# Nanobody mutations at the surface of a MoaD/ThiS family protein

The binder covers a strand-rich face of a MoaD/ThiS family protein from Paenibacillaceae, together with neighbouring loops, short helical segments and the C-terminal tail. This surface mixes hydrophobic side chains with polar and charged ones. The binder is a 123-residue nanobody, numbered sequentially rather than by an antibody scheme.

Target sequence: MRIEASVPGLLTDCTGGRAKFPLEADTLREALDRMFSDYPLLKRHVYNENGEVRKHVLLCYNKDNIDWLDDLDIPLRPGDKLFVMQLVSGG

Starting nanobody: QVQLQESGGGLVQAGGSLRLSCAASGQTSDIFMMGWFRQAPGKEREFVALILWSDGRTYYADSVQGRFTISRDNAETTVYLQMNSLKPEDTAVYYCAAEEELTSGELGDLEYWGQGTQVTVSS

This is the structural model for those sequences.
Amino acid sequence: MRIEASVPGLLTDCTGGRAKFPLEADTLREALDRMFSDYPLLKRHVYNENGEVRKHVLLCYNKDNIDWLDDLDIPLRPGDKLFVMQLVSGG
Amino acid sequence: QVQLQESGGGLVQAGGSLRLSCAASGQTSDIFMMGWFRQAPGKEREFVALILWSDGRTYYADSVQGRFTISRDNAETTVYLQMNSLKPEDTAVYYCAAEEELTSGELGDLEYWGQGTQVTVSS
């Protein structure tokens, strides 16, 4: 299943200069694993050393904060989207 | 369409408190997030606080953490920003913003914005 991931402009240096890019995956867990395998610098900006999403980062699957989801083995559907957002000064 | 109206701004002395309100009207049932931003003269607009509707989680800029609290009413059409221990550097126009569906990773690309309310903190 092909879905779209989006990152803020401040993180495009971590994603090959792209603010939006495709991911090929069957589940949300696989999509996250592939995204951070493809872009390990992005992973460092999203997760702290304990594997937790940083407090200034919002990681959304469609309209859901991923930290709220109990199970990431959710089957992906056409048109699903991932968003990485930074909640920092200067917008 | 969603319309946002801020209120509660004003002049306050350093160390004081203010409470901002943002009322959303129109087609508000699909709002996913609401938040507060501010812009001081000659500076870029900056993130202040955000609340998600799905889980009620709140997020704050480092500069306001521990001093400001974002909250929502039970009807979930109004958000508040309680601002305590105000400093002169908090002086800015405060904007409410809302989003129904994300289209980018840029926090400044939210769909709906209010007109702003002035907060002035005197020393």

All structures and all shifts in binding described here come from computation, and none has been checked by experiment. Mutations are always in the binder, and each design is built on and compared with the running best, initially the starting nanobody.

## Design 1: Y59H + L107S

Tyr59 in CDR2 hydrogen-bonds to target Asn65 and rests against target Leu87, while Leu107 in CDR3 covers target Met85 and Leu87. Predicted affinity decreases sharply, and the complex cannot be modelled reliably. Both replacements are smaller and more polar, so either may uncover the hydrophobic patch around Leu87.

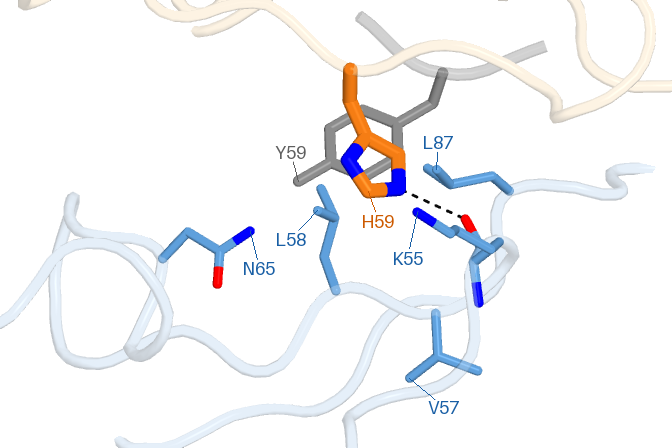
Y59H near target Leu58, Asn65 and Leu87, with the old side chain in gray, the new one in orange and target residues in blue. Each close-up shows one of several predicted models, with close polar atoms joined by dashes; the discussion ignores those that don't recur across predictions.

## Design 2: G105K

Gly105 in CDR3 only grazes target residues Ser6 to Pro8 and Phe83 to Met85. The design underperforms badly in silico and has no dependable binding geometry. A long, charged lysine probably cannot fit this close, largely nonpolar space.

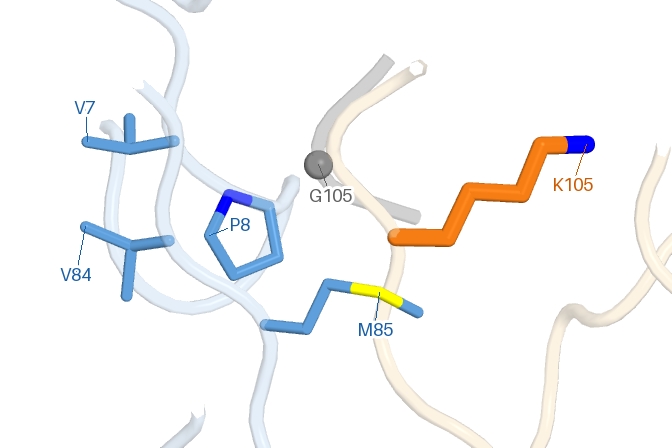
G105K beside target Val7, Pro8, Val84 and Met85.

## Design 3: L50Y

Leu50 in CDR2 lies against target Leu87. The mutant is expected to be a much weaker binder. Its placement is uncertain, but tyrosine's rigid ring and hydroxyl plausibly crowd a contact that suits leucine.

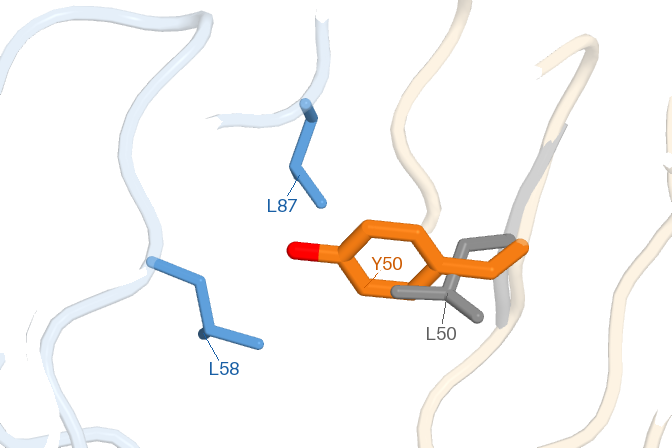
L50Y overlaid on the earlier design's pose, with target Leu58 and Leu87.

## Design 4: F32Y + Y59K

Phe32 in CDR1 contacts target Cys60 and Lys63, and Tyr59 spans target Asn65 and Leu87. Predicted affinity decreases steeply, with no trustworthy model of the complex. Lysine trades a ring for a charge near a hydrophobic patch, although the added hydroxyl at position 32 could also be responsible.

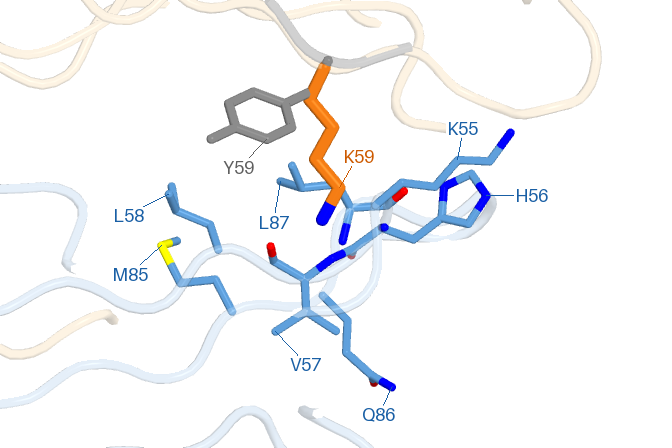
Y59K overlaid on the earlier design's pose, near target Lys55, Leu58 and Leu87.

## Design 5: F32M

Phe32, against target Cys60 and Lys63, changes alone here. The design outperforms the starting nanobody in silico and becomes the running best. Met32 keeps only the Lys63 contact, and framework Glu46 loses its hold on target Ser89. These losses do not explain the gain, but flexible methionine may fit beside Lys63 more easily than a ring.

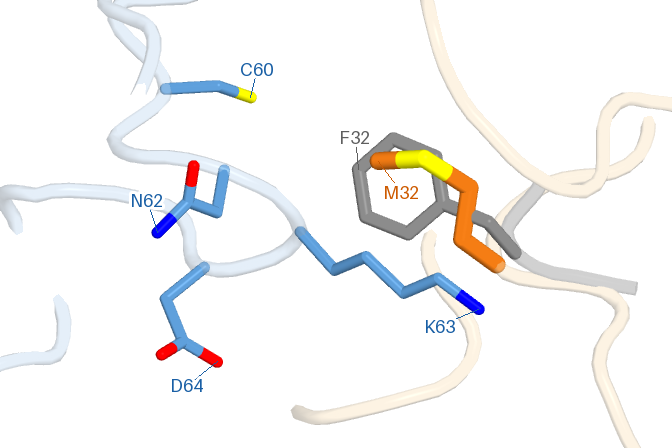
F32M among target Cys60, Asn62, Lys63 and Asp64.

## Design 6: Y59I + L102V

Tyr59 bonds to target Asn65 and touches Leu87; Leu102 in CDR3 sits on target Cys60, Phe83 and Met85. A far weaker binder is expected, and no reliable pose emerges. Both replacements are hydrophobic, but isoleucine lacks the hydroxyl and valine has less reach than leucine, so either could be costly.

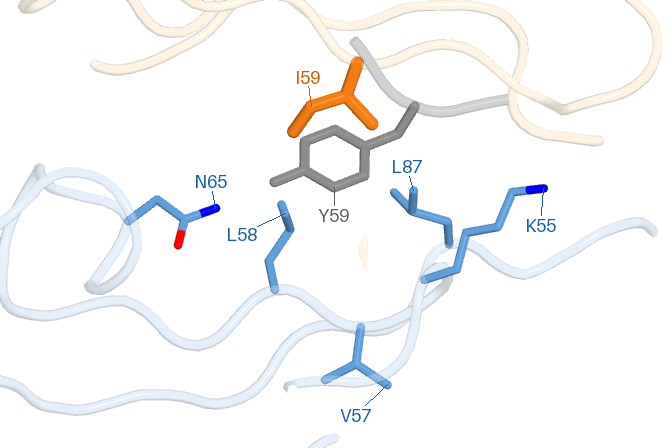
Y59I near target Leu58, Asn65 and Leu87.

## Design 7: S54Q + E106A

Ser54 in CDR2 brushes target Lys63. Glu106 in CDR3 leans on target Pro8 and hydrogen-bonds to the Gly9 backbone. The pair underperforms heavily in silico, leaving the docking unresolved. Alanine cannot make that side-chain hydrogen bond, a plausible cause, though Gln54 may contribute.

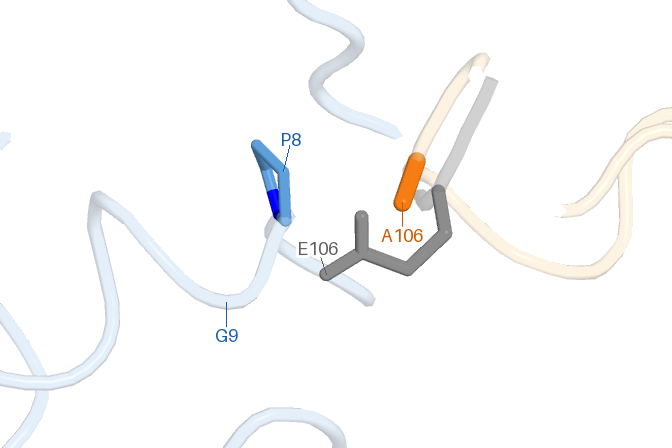
E106A next to target Pro8 and Gly9.

## Design 8: L52M + S54R

Leu52 in CDR2 touches target Leu58 and Asn65, whereas Ser54 only skims target Lys63. Predicted affinity increases, and both mutations join F32M in the running best. Met52 retains just the Leu58 contact. Arg54 forms a salt bridge with target Asp64 and lies against Trp68, while binder Arg57 fits more closely against target Asp67. Charge pairing along this acidic edge is a likely benefit, but neither mutation is tested alone.

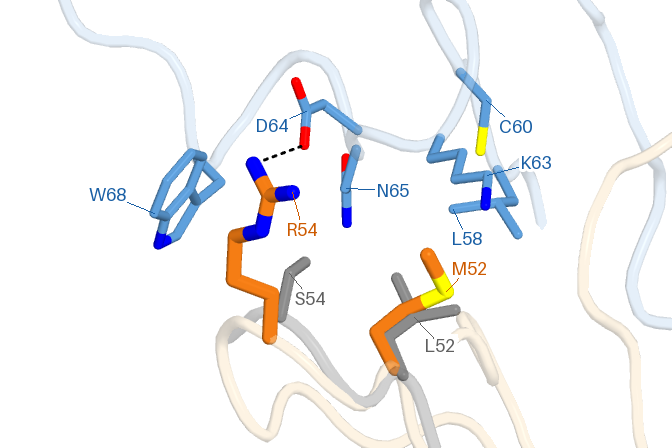
L52M and S54R with target Leu58, Asp64, Asn65 and Trp68.

## Design 9: G105Y

Gly105 makes only glancing contact with the target strands carrying Ser6 and Phe83. With tyrosine there, predicted affinity decreases greatly. The ring meets both residues and binder Met32 reaches Phe83, but binder Leu102 loses target Cys60. As with lysine, the bulk probably forces CDR3 out of its preferred position.

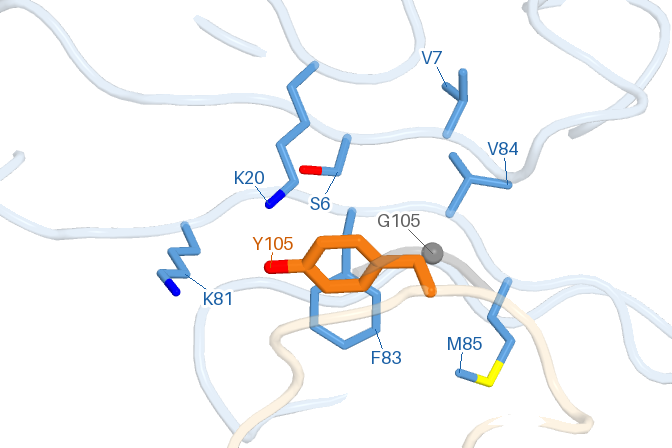
G105Y among target Ser6, Lys20, Phe83 and Met85.

## Design 10: G105P

Proline now replaces Gly105 and its faint contacts around target Pro8 and Phe83. Predicted affinity is essentially unchanged, so glycine stays. Pro105 nestles against target Ser6, Val7, Pro8 and Phe83, but binder Thr103 loses its backbone hydrogen bond to target Lys20. A compact residue seems to fit, with the extra contact perhaps offset by the lost bond.

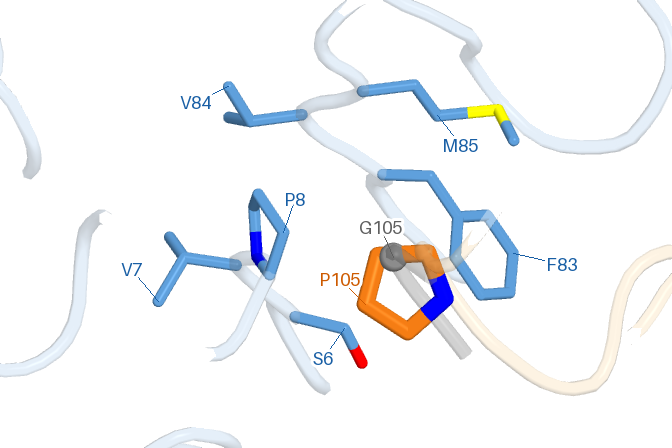
G105P against target Ser6, Val7, Pro8 and Phe83.

## Design 11: D30Y + M52L

Asp30 in CDR1 lightly touches target Lys63, and Met52 contacts target Leu58. This design is expected to be a weaker binder. Tyr30 remains peripheral, the restored Leu52 regains target Asn65, and binder Arg57 loses its close fit against Asp67. Methionine may be preferable at 52, but removing a negative charge near Lys63 could equally explain the result.

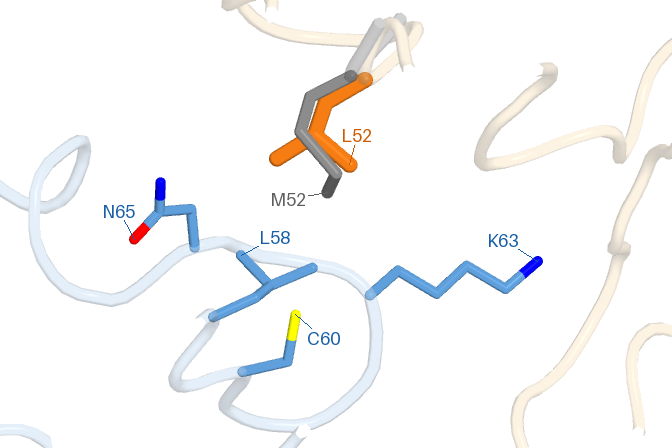
M52L near target Leu58, Cys60, Lys63 and Asn65.

## Design 12: Y59L + T103W

In the running best, Tyr59 covers target Leu58 and Leu87 and bonds to Asn65. The backbone of Thr103 in CDR3 bonds to target Lys20. In silico, the design underperforms by a wide margin and cannot be placed with confidence. Leucine forfeits the hydroxyl, and bulky tryptophan may disturb CDR3.

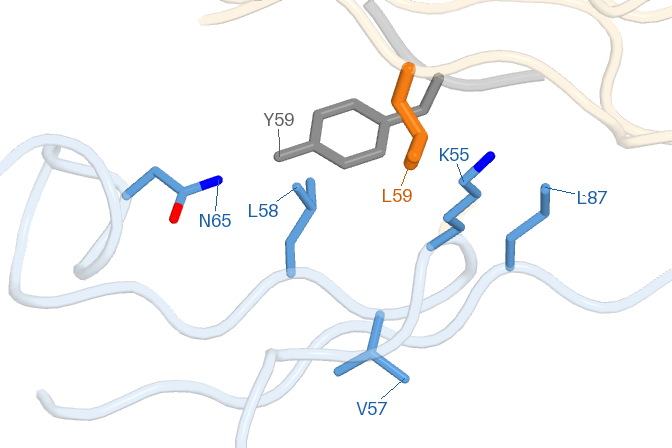
Y59L beside target Leu58, Asn65 and Leu87.

## Design 13: Y59T + E101N

Tyr59 engages target Leu58, Asn65 and Leu87, while Glu101 in CDR3 has only fleeting contact with target Lys63. Predicted affinity decreases. Thr59 keeps only Leu87, Asn101 stays marginal, and the salt bridge from binder Arg57 to target Asp67 disappears. Threonine seems too short to span tyrosine's site, though the charge lost at 101 may also matter.

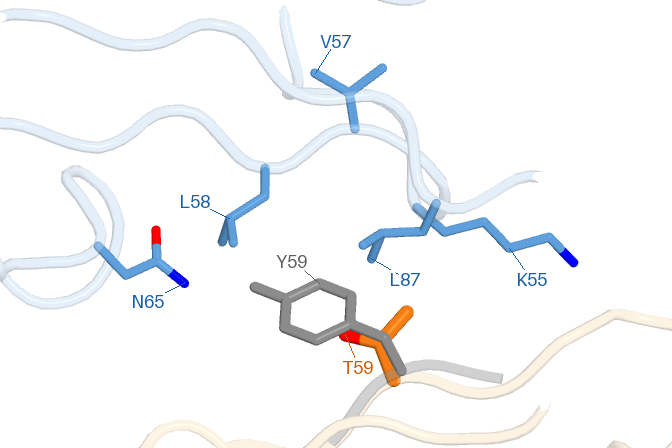
Y59T near target Leu58, Asn65 and Leu87.

## Design 14: E100L

Glu100 in CDR3 hydrogen-bonds to target Lys63 through its backbone. The mutant performs comparably in silico and is not retained. Leu100 preserves the bond, and binder Met32 gains contact with target Cys60. The side chain probably matters little because the main chain makes the interaction.

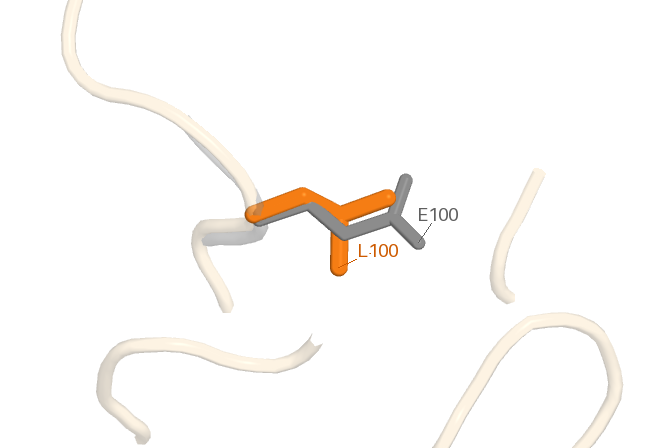
E100L, with no target residue close enough to be drawn.

## Design 15: S104L

Ser104 in CDR3 sits loosely by target Ser6, Lys20, Phe83 and Met85. The result is expected to be a much weaker binder. Leu104 merely grazes Met85, and binder Glu100 loses its backbone bond to target Lys63, although binder Asp30 gains a salt bridge to Lys63 and Met32 reaches Cys60. Leucine may distort the loop without finding a pocket.

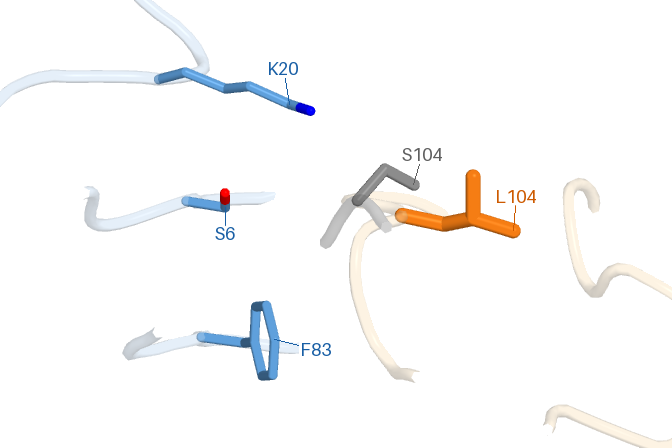
S104L near target Ser6, Lys20 and Phe83.

## Design 16: G105A + L107I

Gly105 hovers near target Ser6 to Pro8, and Leu107 covers target Met85 and Leu87. The pair outperforms the running best in silico, and both mutations are carried forward. Ala105 fits against Ser6, Val7 and Pro8, Ile107 keeps both of leucine's partners, and binder Arg57 loosens against target Asp67 while keeping its salt bridge. A methyl group plausibly fills the gap without crowding it, but isoleucine may share the credit.

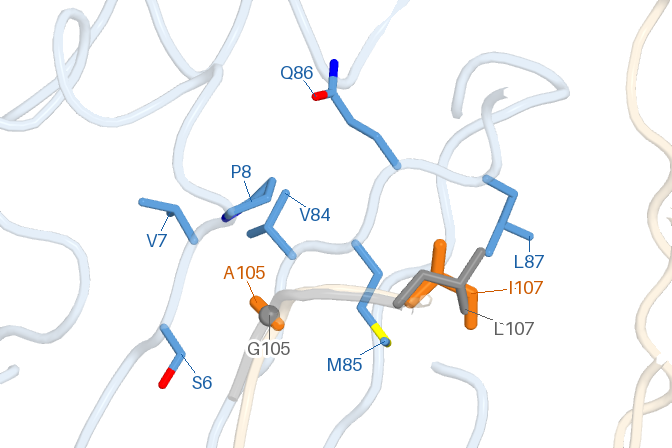
G105A and L107I with target Ser6, Val7, Pro8, Met85 and Leu87.

## Design 17: R57K

Arg57 in CDR2 forms a salt bridge with target Asp67. Predicted affinity holds about level, and arginine is kept. Lys57 makes the same bridge, suggesting that either positive side chain suffices.

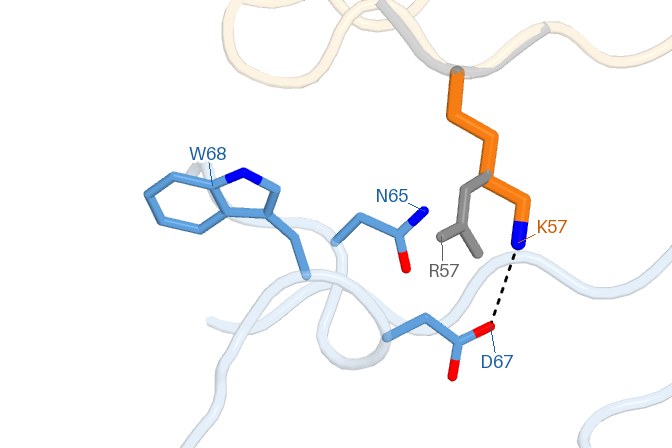
R57K beside target Asn65, Asp67 and Trp68.

## Design 18: M32W + L102G

Met32 rests on target Lys63, and Leu102 on target Cys60, Phe83 and Met85. There is a large decrease in predicted affinity. Trp32 contacts Cys60 and Lys63, but Gly102 only skirts target Lys81 and Phe83. Binder Met33 picks up Met85 as Ile107 loses it, and binder Phe47 loses target Val88. Removing leucine probably leaves a hydrophobic cavity, and tryptophan may add strain.

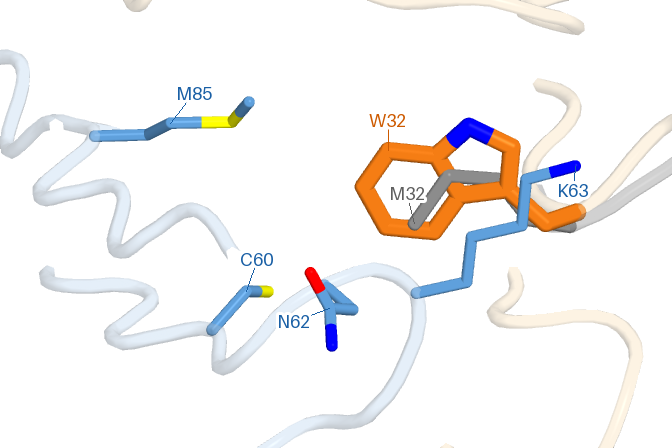
M32W among target Cys60, Asn62, Lys63 and Met85.

## Design 19: E99A

Glu99 in CDR3 has no persistent contact with the target. The mutant is expected to bind about as well as the running best and is not adopted. Ala99 likewise makes no lasting contact, which fits the neutral result, although binder Asp30 loses a backbone hydrogen bond to target Lys63.

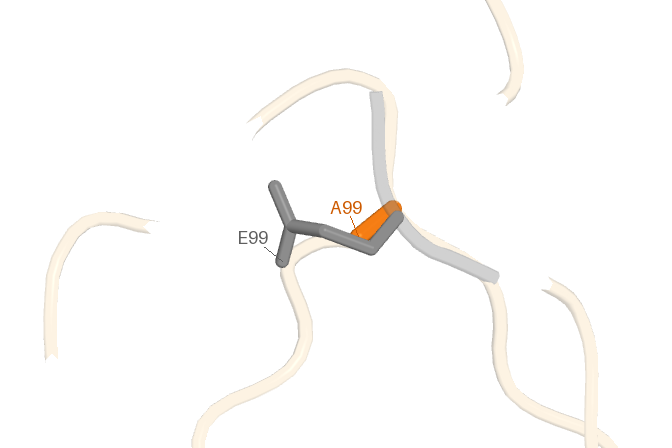
E99A, with no target residue near enough to be shown.

## The final design and what the target favors

Design 16 is the best overall, carrying F32M + L52M + S54R + G105A + L107I. It far outperforms the starting nanobody in silico, and its interface is modelled with confidence.

Final sequence: QVQLQESGGGLVQAGGSLRLSCAASGQTSDIMMMGWFRQAPGKEREFVALIMWRDGRTYYADSVQGRFTISRDNAETTVYLQMNSLKPEDTAVYYCAAEEELTSAEIGDLEYWGQGTQVTVSS

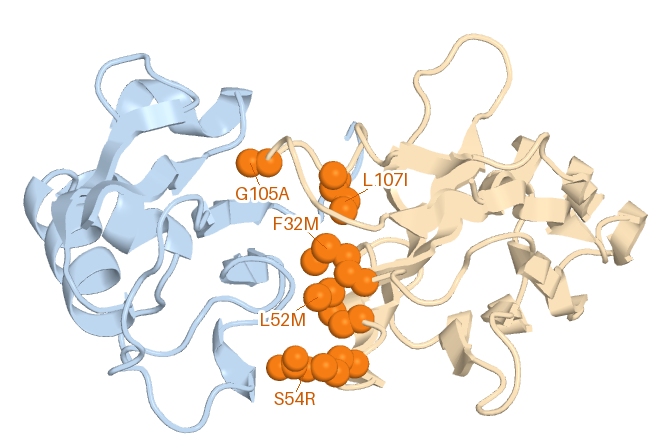
The final complex, with the target in pale blue, the binder in pale orange and side chains that differ from the start as orange spheres.

The predictions favor hydrophobic cover over target Leu58, Cys60, Phe83, Met85 and Leu87, supplied by binder Phe47, Leu50, Met52, Tyr59, Leu102 and Ile107. Tyr59 also bonds to target Asn65, and every design replacing it fares worse, though always with a second mutation present. Beside target Lys63, methionine is preferred to phenylalanine at binder position 32. Position 105 suits a compact residue, with alanine in the best design.

Around this core, the models favor positive side chains at binder positions 54 and 57, facing target Asp64 and Asp67. Binder Glu106, Asp62 and Glu46 hydrogen-bond to target Gly9, His56 and Ser89, respectively, while backbone bonds from positions 30, 100 and 103 hold target Lys63 and Lys20. Positions 99 and 100 tolerate the nonpolar replacements tried.

The predictions argue against larger side chains such as tyrosine at 50, leucine at 104, and lysine or tyrosine at 105. On the less direct evidence of paired mutations, they also disfavor shortening the side chains at 102, 106 and 107.